A beta sheet asks a binder to solve two chemical problems at once. Its small nonpolar side chains offer a surface to shield from water, while the charged and polar groups among them need partners or room to stay solvated. The site on this bacterial pyridoxamine 5'-phosphate oxidase family protein was such a mixture, with alanines and valines lying beside acids and arginines.

Target sequence: MVELSTGECWRRLGEARIGRLAIATDHGAEVFPVNHLVRDGSVVLRSAPGTKLLELARHPDVAFEVDGRRGRRTWSVVLRGRAERMDSDIDIAESGVRGLRTDHPGEKFNYVRIRPDEVSGRRFDG

The starting design was a helical minibinder of 66 residues: MTKREEALAAVVALAAFRIALRHGGDFEDFKKIAQSFGDPPFSKFSKEEFERLYEYANKYRPDFDF

Predicted complex (target, then binder):
Amino acid sequence: MVELSTGECWRRLGEARIGRLAIATDHGAEVFPVNHLVRDGSVVLRSAPGTKLLELARHPDVAFEVDGRRGRRTWSVVLRGRAERMDSDIDIAESGVRGLRTDHPGEKFNYVRIRPDEVSGRRFDG
Amino acid sequence: MTKREEALAAVVALAAFRIALRHGGDFEDFKKIAQSFGDPPFSKFSKEEFERLYEYANKYRPDFDF
Repeated sequence: MVELSTGECWRRLGEARIGRLAIATDHGAEVFPVNHLVRDGSVVLRSAPGTKLLELARHPDVAFEVDGRRGRRTWSVVLRGRAERMDSDIDIAESGVRGLRTDHPGEKFNYVRIRPDEVSGRRFDG
Repeated sequence: MTKREEALAAVVALAAFRIALRHGGDFEDFKKIAQSFGDPPFSKFSKEEFERLYEYANKYRPDFDF
């Protein structure tokens, strides 16, 4: 196992197209696959249909994970941060988040920014 | 565990499970991989807590095969 630098972590976060968002609820953690992008040192995403935005307001501490494979090597980047709803049309437009692909065409979405507290990554060579 | 730690534990368990499976590993490999993500909260997990995480990750495994 090899630790990734902070710069490499952000590069991997930006290259991945789908990550796993964990939110805390009163009934434990819930994990959702989400399409995301990296903008201005933050992760921005379109919330999955049925996502409980009230739970994010109550428990904004979230974890986000991306992983991938290059040959026999596997890597994983984990980010811990705080989620907030994006309410400004200008912020949403400038982030590019409306351009994310979705598995749920035609559904109403909300947009979320994760402000990072910590990021770390690891590579496993097999 | 705190709410922050619960969210972290969930994504780490699923990542560790996926990595272990890709390399043909077992529960011991899962545990080692999960611990590599940092001590809080995993440095204080009992064997039983790691077994519960392993079972959780195995149950939700299709959600992570995009």

None of these binders was made or assayed; their structures and binding effects are computed predictions. Each variant was compared with the parent sequence, meaning the best design up to that point, and mutations were carried forward only where stated.

## L14Y

The L14Y variant was predicted to bind more weakly than the starting design. Both leucine and tyrosine, on the first helix, rested against target V31, while nearby binder V11 traded target A22 for R20. The larger ring may have disturbed the seating of the helix.

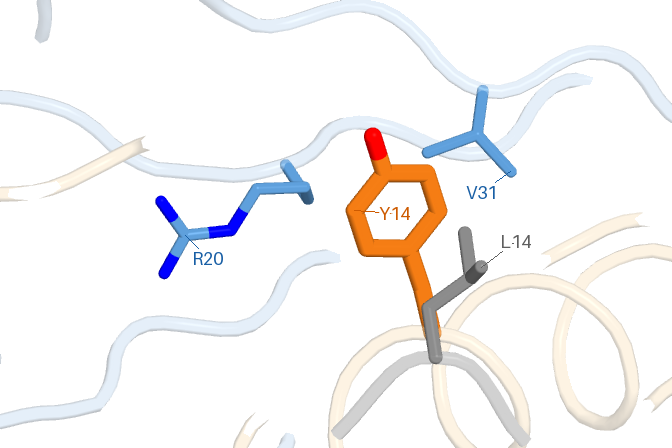
L14Y beside target R20 and V31, with the old side chain in gray, the new one in orange and target residues in blue. These views use one predicted model apiece and draw its polar contacts as dashes; some don't hold up in repeat predictions, and the text doesn't count them.

## A10S/V12A/F37Q

Predicted binding was far weaker with A10S/V12A/F37Q, and the binder could not be placed reliably. Binder A10 and V12 had only grazed the target, whereas F37, on the second helix, had covered target S76, V78 and R122. Replacing that ring with a polar amide was a plausible cause, though the mutations were not separated.

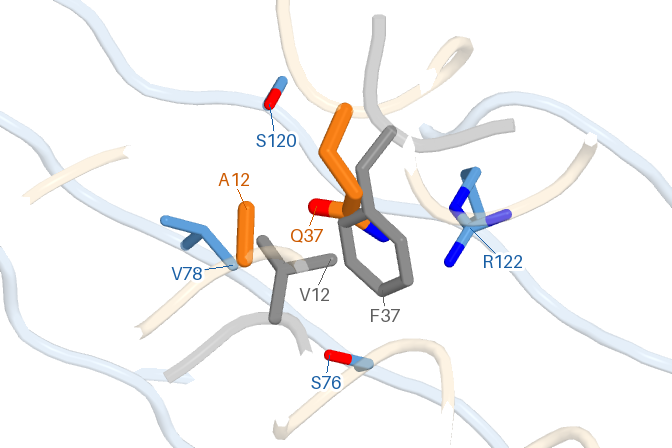
F37Q and V12A with target S76, V78, S120 and R122.

## I33T

With I33T, on the second helix, the binder was predicted to bind more weakly. Threonine still met target F124, but being smaller and more polar than isoleucine, it probably suited the aromatic ring less well. Elsewhere, binder R22 gained a hydrogen bond to target T74, and binder F64 lost touch with target R20.

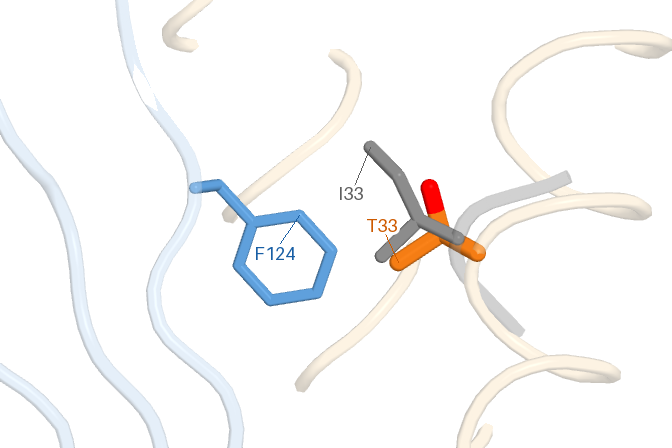
I33T next to target F124.

## I33P

I33P was expected to bind far more weakly. Where isoleucine had leaned on target F124, proline left no dependable bound arrangement. It lacks the backbone NH that helical hydrogen bonding requires, so it may have distorted the second helix.

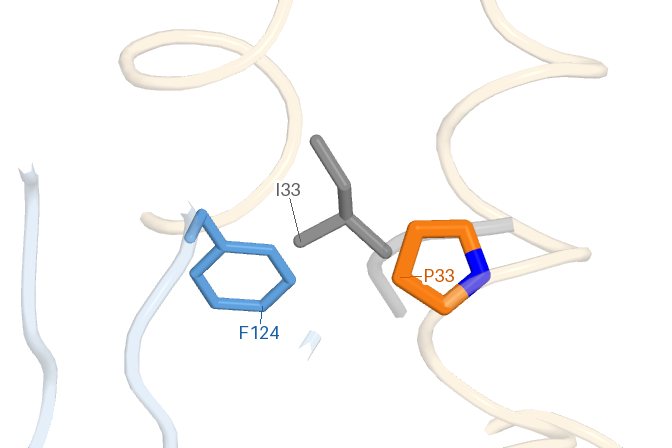
I33P near target F124, with the variant overlaid on the parent's pose.

## R4K/E6Q/A7V

R4K/E6Q/A7V was predicted to bind more tightly and became the parent sequence. On the first helix, A7 had touched target A22, and valine extended that contact to I23, A24, V62 and A63. K4 lost arginine's salt bridge to target D61 but lay against both D61 and the like-charged R80. Position 6 remained marginal. Fuller packing by valine was an appealing explanation, although its effect was not isolated.

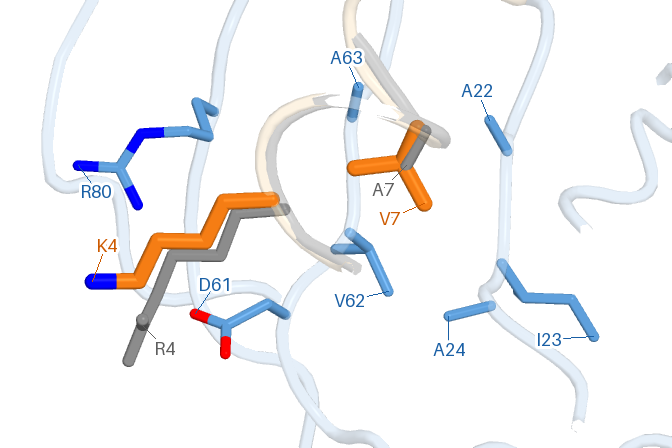
A7V and R4K among target A22, I23, A24, D61, V62, A63 and R80.

## I19M/R22K/F64D

Combining I19M/R22K/F64D weakened predicted binding. M19 added target W75 and S76 to isoleucine's contacts with T74 and F124, and K22 exchanged a position near the like-charged target R69 for a salt bridge with D67. In the binder's tail, however, D64 only brushed target P33, where phenylalanine had packed. Losing that ring may have outweighed the apparent gains.

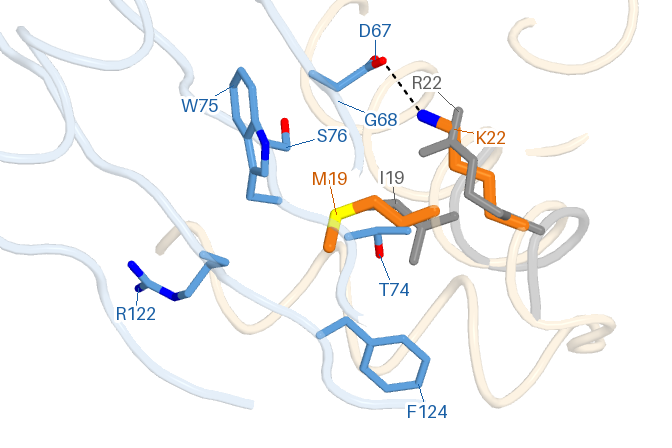
I19M and R22K with target residues including D67, T74, W75, S76 and F124.

## V11S/I33T

The V11S/I33T variant was predicted to bind far more weakly. Binder V11 had sat on target A22, A63 and E65, and I33 on F124, but the variant had no trustworthy placement. Since I33T alone had done less harm, the small, polar serine probably added to the damage.

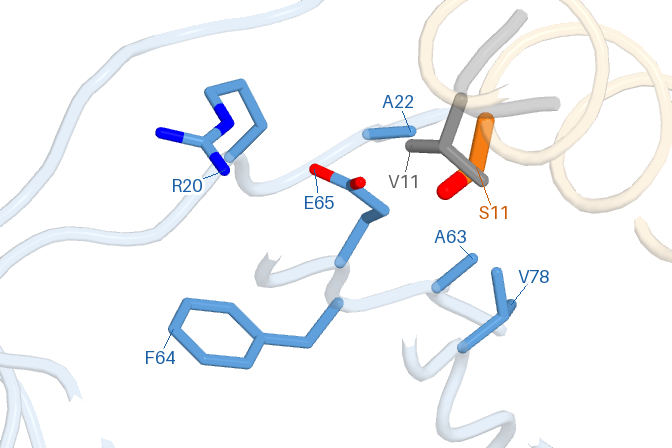
V11S facing target R20, A22, A63, F64, E65 and V78.

## Y60D

Y60D, on the third helix, made computed binding much weaker. Tyrosine had rested on target V31 and hydrogen-bonded to its backbone, whereas aspartate made no lasting target contact. Binder K4 also slipped off target R80. A short, charged side chain may have been costly near this nonpolar patch, or may have destabilized the helix.

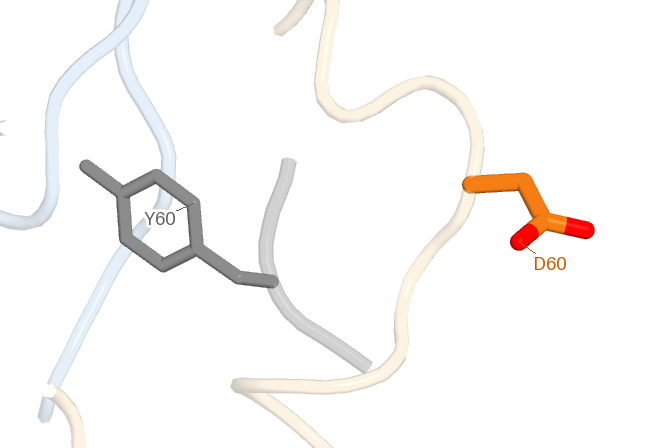
Y60D with the parent binder overlaid on the new pose and no target residue near enough to draw.

## L8M/F37L

L8M/F37L left predicted binding essentially unchanged and was not kept. M8 settled against target A63, V78 and R80, a region leucine had hardly reached. L37 lost target S76, V78 and the backbone hydrogen bond to R122, but touched R122 and F124. Either both mutations were tolerated, or a gain offset a loss.

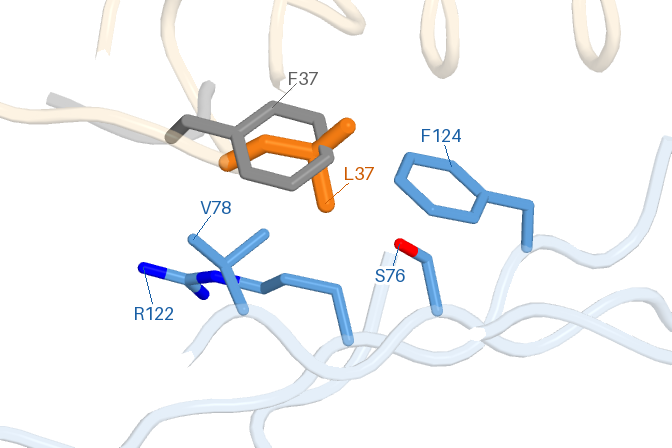
F37L beside target S76, V78, R122 and F124.

## A15H

The binder carrying A15H was predicted to bind far more weakly. Alanine's methyl group had fitted against target E65, and with histidine no convincing complex emerged. The first helix probably ran too close to the sheet here to admit a ring.

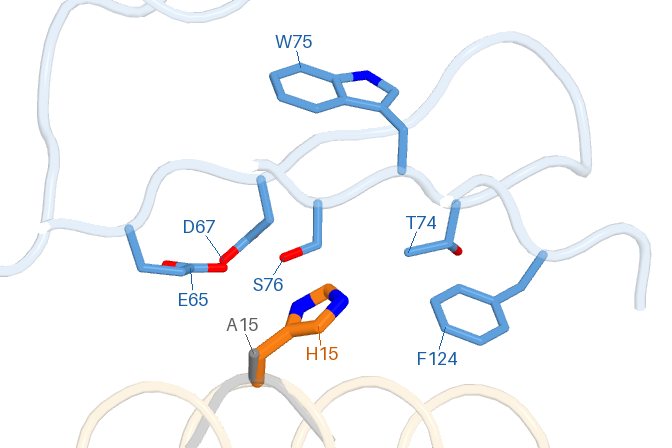
A15H with target E65, D67, T74, W75, S76 and F124.

## Y60M

Y60M was predicted to bind more tightly and joined the parent sequence. Methionine gave up tyrosine's packing and hydrogen bond at target V31 without finding a regular partner, while binder F66 gained contact with target R20. These contacts did not readily explain the improvement. They did suggest that Y60D had suffered from aspartate itself, since both replacements lost tyrosine's interactions.

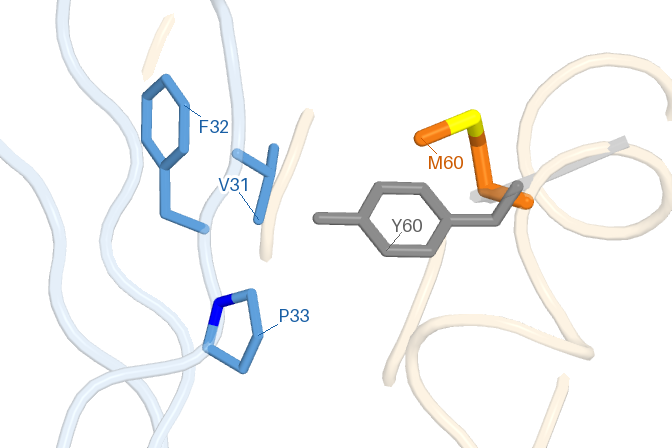
Y60M near target V31, F32 and P33.

## E51R

Reversing a charge with E51R made no appreciable difference to predicted binding, so the parent sequence stayed. Neither side chain at this third-helix position engaged the target consistently. Contacts shifted elsewhere, with binder R22 trading its salt bridge to target D67 for a hydrogen bond to the G71 backbone, to little net effect.

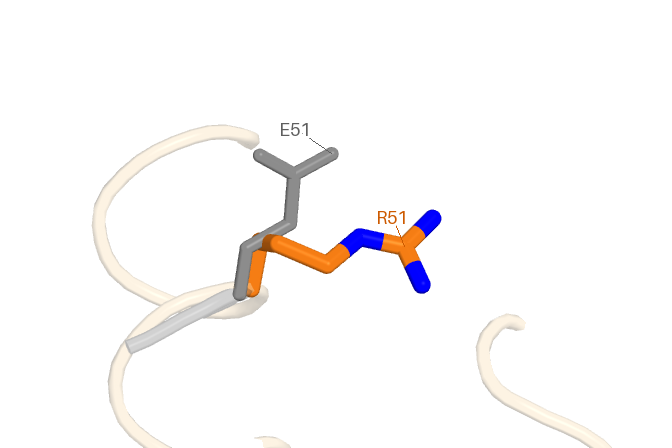
E51R, with no target residue close enough to show.

## F64E/F66E

Weaker binding was predicted for F64E/F66E. Together, the binder's tail phenylalanines had covered target I18, G19, R20, V31, F32 and P33. Neither glutamate held on to the target, despite the positive charge offered by R20. This patch appeared to prefer broad nonpolar surfaces to carboxylates.

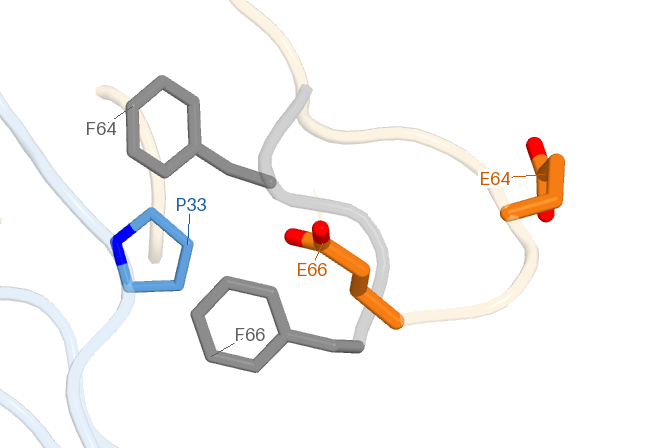
F64E and F66E near target P33, with the parent binder overlaid on the new pose.

## V11Y

V11Y was expected to bind much more weakly. Valine had nestled against target A22, A63 and E65, whereas the tyrosine variant could not be positioned with any certainty. Its ring was probably too large for the space between helix and sheet.

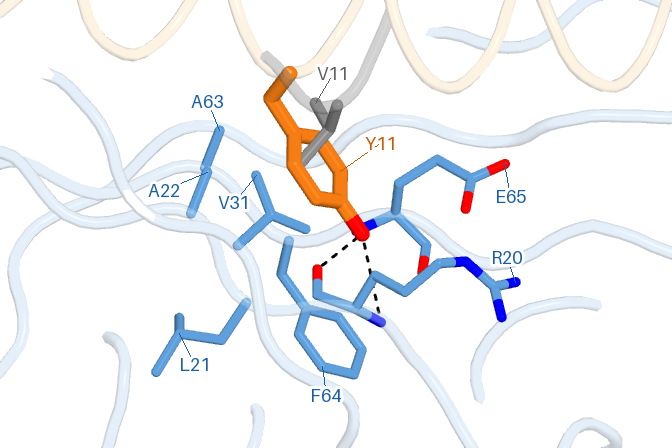
V11Y among target residues including R20, A22, V31, A63 and E65.

## V11T

With V11T, modelled binding was weaker. Threonine kept valine's contacts with target A22 and A63 but lost E65, and binder F66 came away from target R20. Because threonine nearly matches valine in shape, the result suggested that a hydroxyl was a poor substitute for a methyl group here.

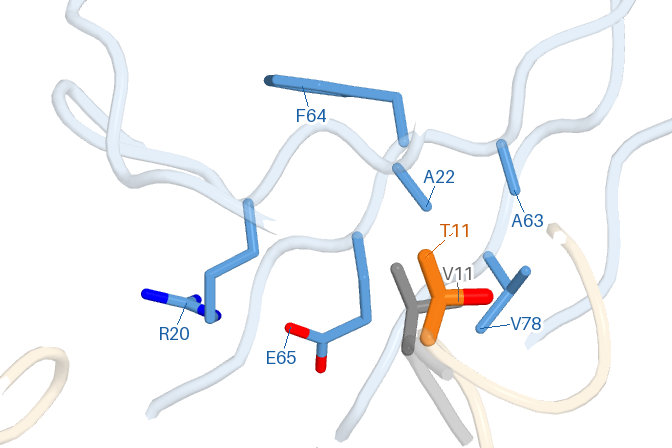
V11T with target R20, A22, A63, F64, E65 and V78.

## V7T

V7T was predicted to bind about as tightly as the parent sequence and was not adopted. Threonine retained target A22, I23 and A24 while losing V62 and A63. Position 7 thus seemed more tolerant of polarity than position 11, and valine's extra reach did not appear essential.

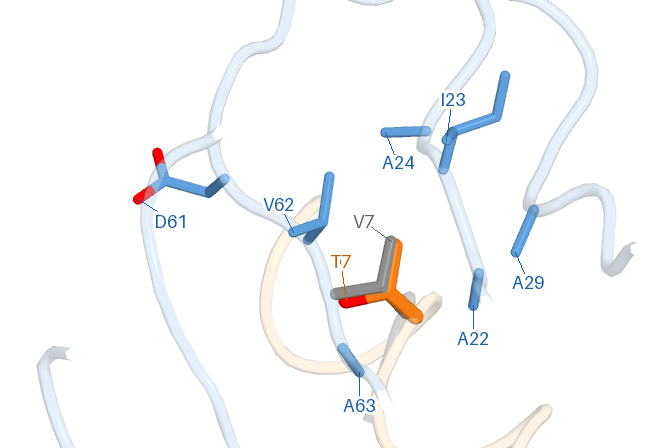
V7T beside target residues including A22, I23, A24, V62 and A63.

## L8Y/R22Y

Tighter binding was predicted for L8Y/R22Y, and both first-helix mutations were carried forward. Y8 lay against target V78 and R80, where leucine had made little contact, and binder K4 no longer sat near the like-charged R80. Y22 gave up arginine's salt bridge to target D67, kept R69 and T74, and hydrogen-bonded to the G71 backbone. Added packing and less repulsion from R69 and R80 could both have helped, but neither mutation was tried alone.

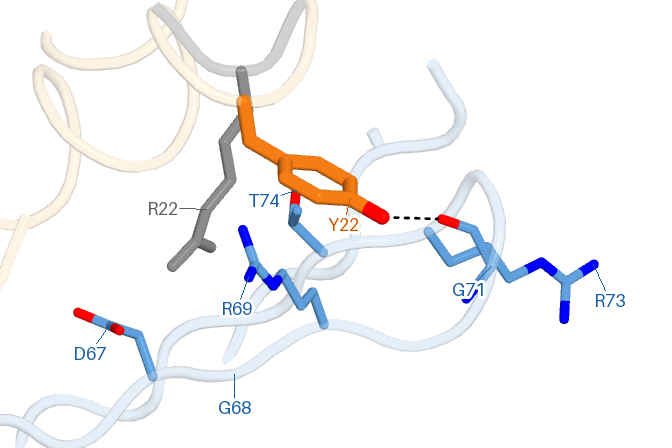
R22Y with target D67, G68, R69, G71, R73 and T74.

## A10F

The A10F variant was predicted to bind more weakly. Alanine, on the first helix, had only skimmed target A22, A29 and V31, while phenylalanine pressed against A29 and V31. The added contact did not explain the decline, though crowding was one possibility.

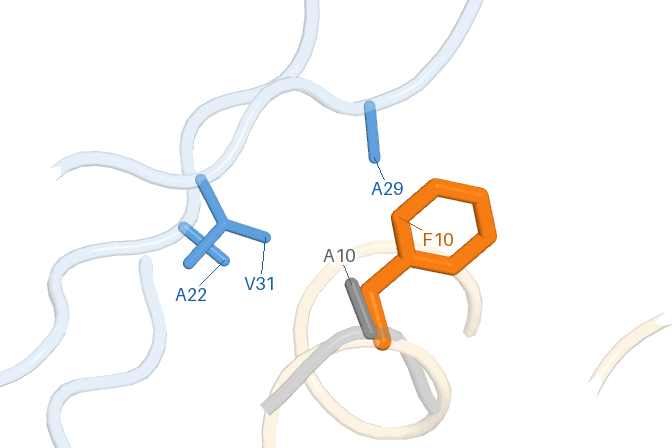
A10F next to target A22, A29 and V31.

## V12L/L14V/I33L

V12L/L14V/I33L lowered predicted affinity. L12 came just within reach of the target, V14 kept target V31 and added R20, and L33 stayed on F124. Meanwhile, binder F37 moved off target S76 and V78 toward F124, and binder S36 lost its backbone hydrogen bond to target R122. Together, these conservative swaps may have unseated the second helix.

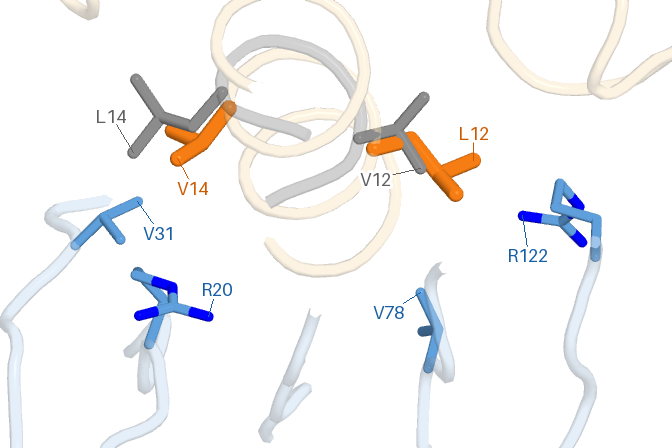
L14V and V12L with target R20, V31, V78 and R122.

## The final design

The best design carried R4K/E6Q/A7V/L8Y/R22Y/Y60M. It was predicted to bind far more tightly than the starting design, with a confidently modelled interface.

Final sequence: MTKKEQVYAAVVALAAFRIALYHGGDFEDFKKIAQSFGDPPFSKFSKEEFERLYEYANKMRPDFDF

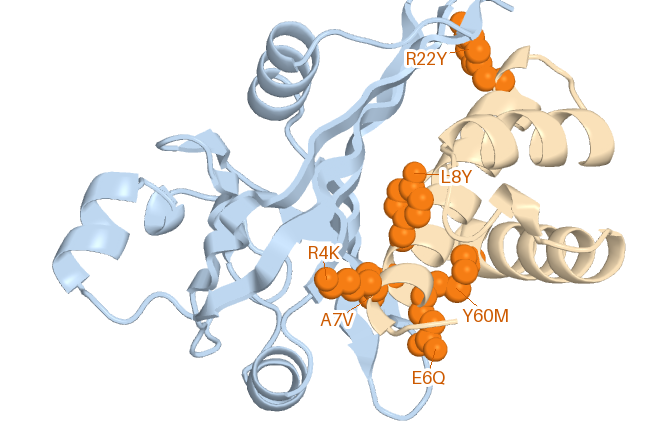
The final complex, with the target in pale blue, the binder in pale orange and side chains changed from the start as orange spheres.

## What this target wants

The predictions favored a first helix with compact, nonpolar side chains facing the sheet: V7 over target A22 to A24, V11 over A22, A63 and E65, L14 on V31, and A15 against E65. Position 11 did best as valine, whereas position 7 also accepted threonine. Toward the edges of the site, tyrosines at 8 and 22 were favored as a pair, each lying against a target arginine. Binder R18 and H23 supplied polar links to target D67 and T74.

Larger hydrophobic residues completed the preferred interface, with binder I19 and I33 on target F124, F37 across S76, V78 and R122, and the tail's F64 on R20 and V31 to P33. Methionine was favored at position 60, for reasons the contacts left unclear.

The predictions argued against rings at binder positions 10, 11, 14 and 15, polar residues at 11 and 33, proline at 33, aspartate at 60, and acids in place of the tail phenylalanines.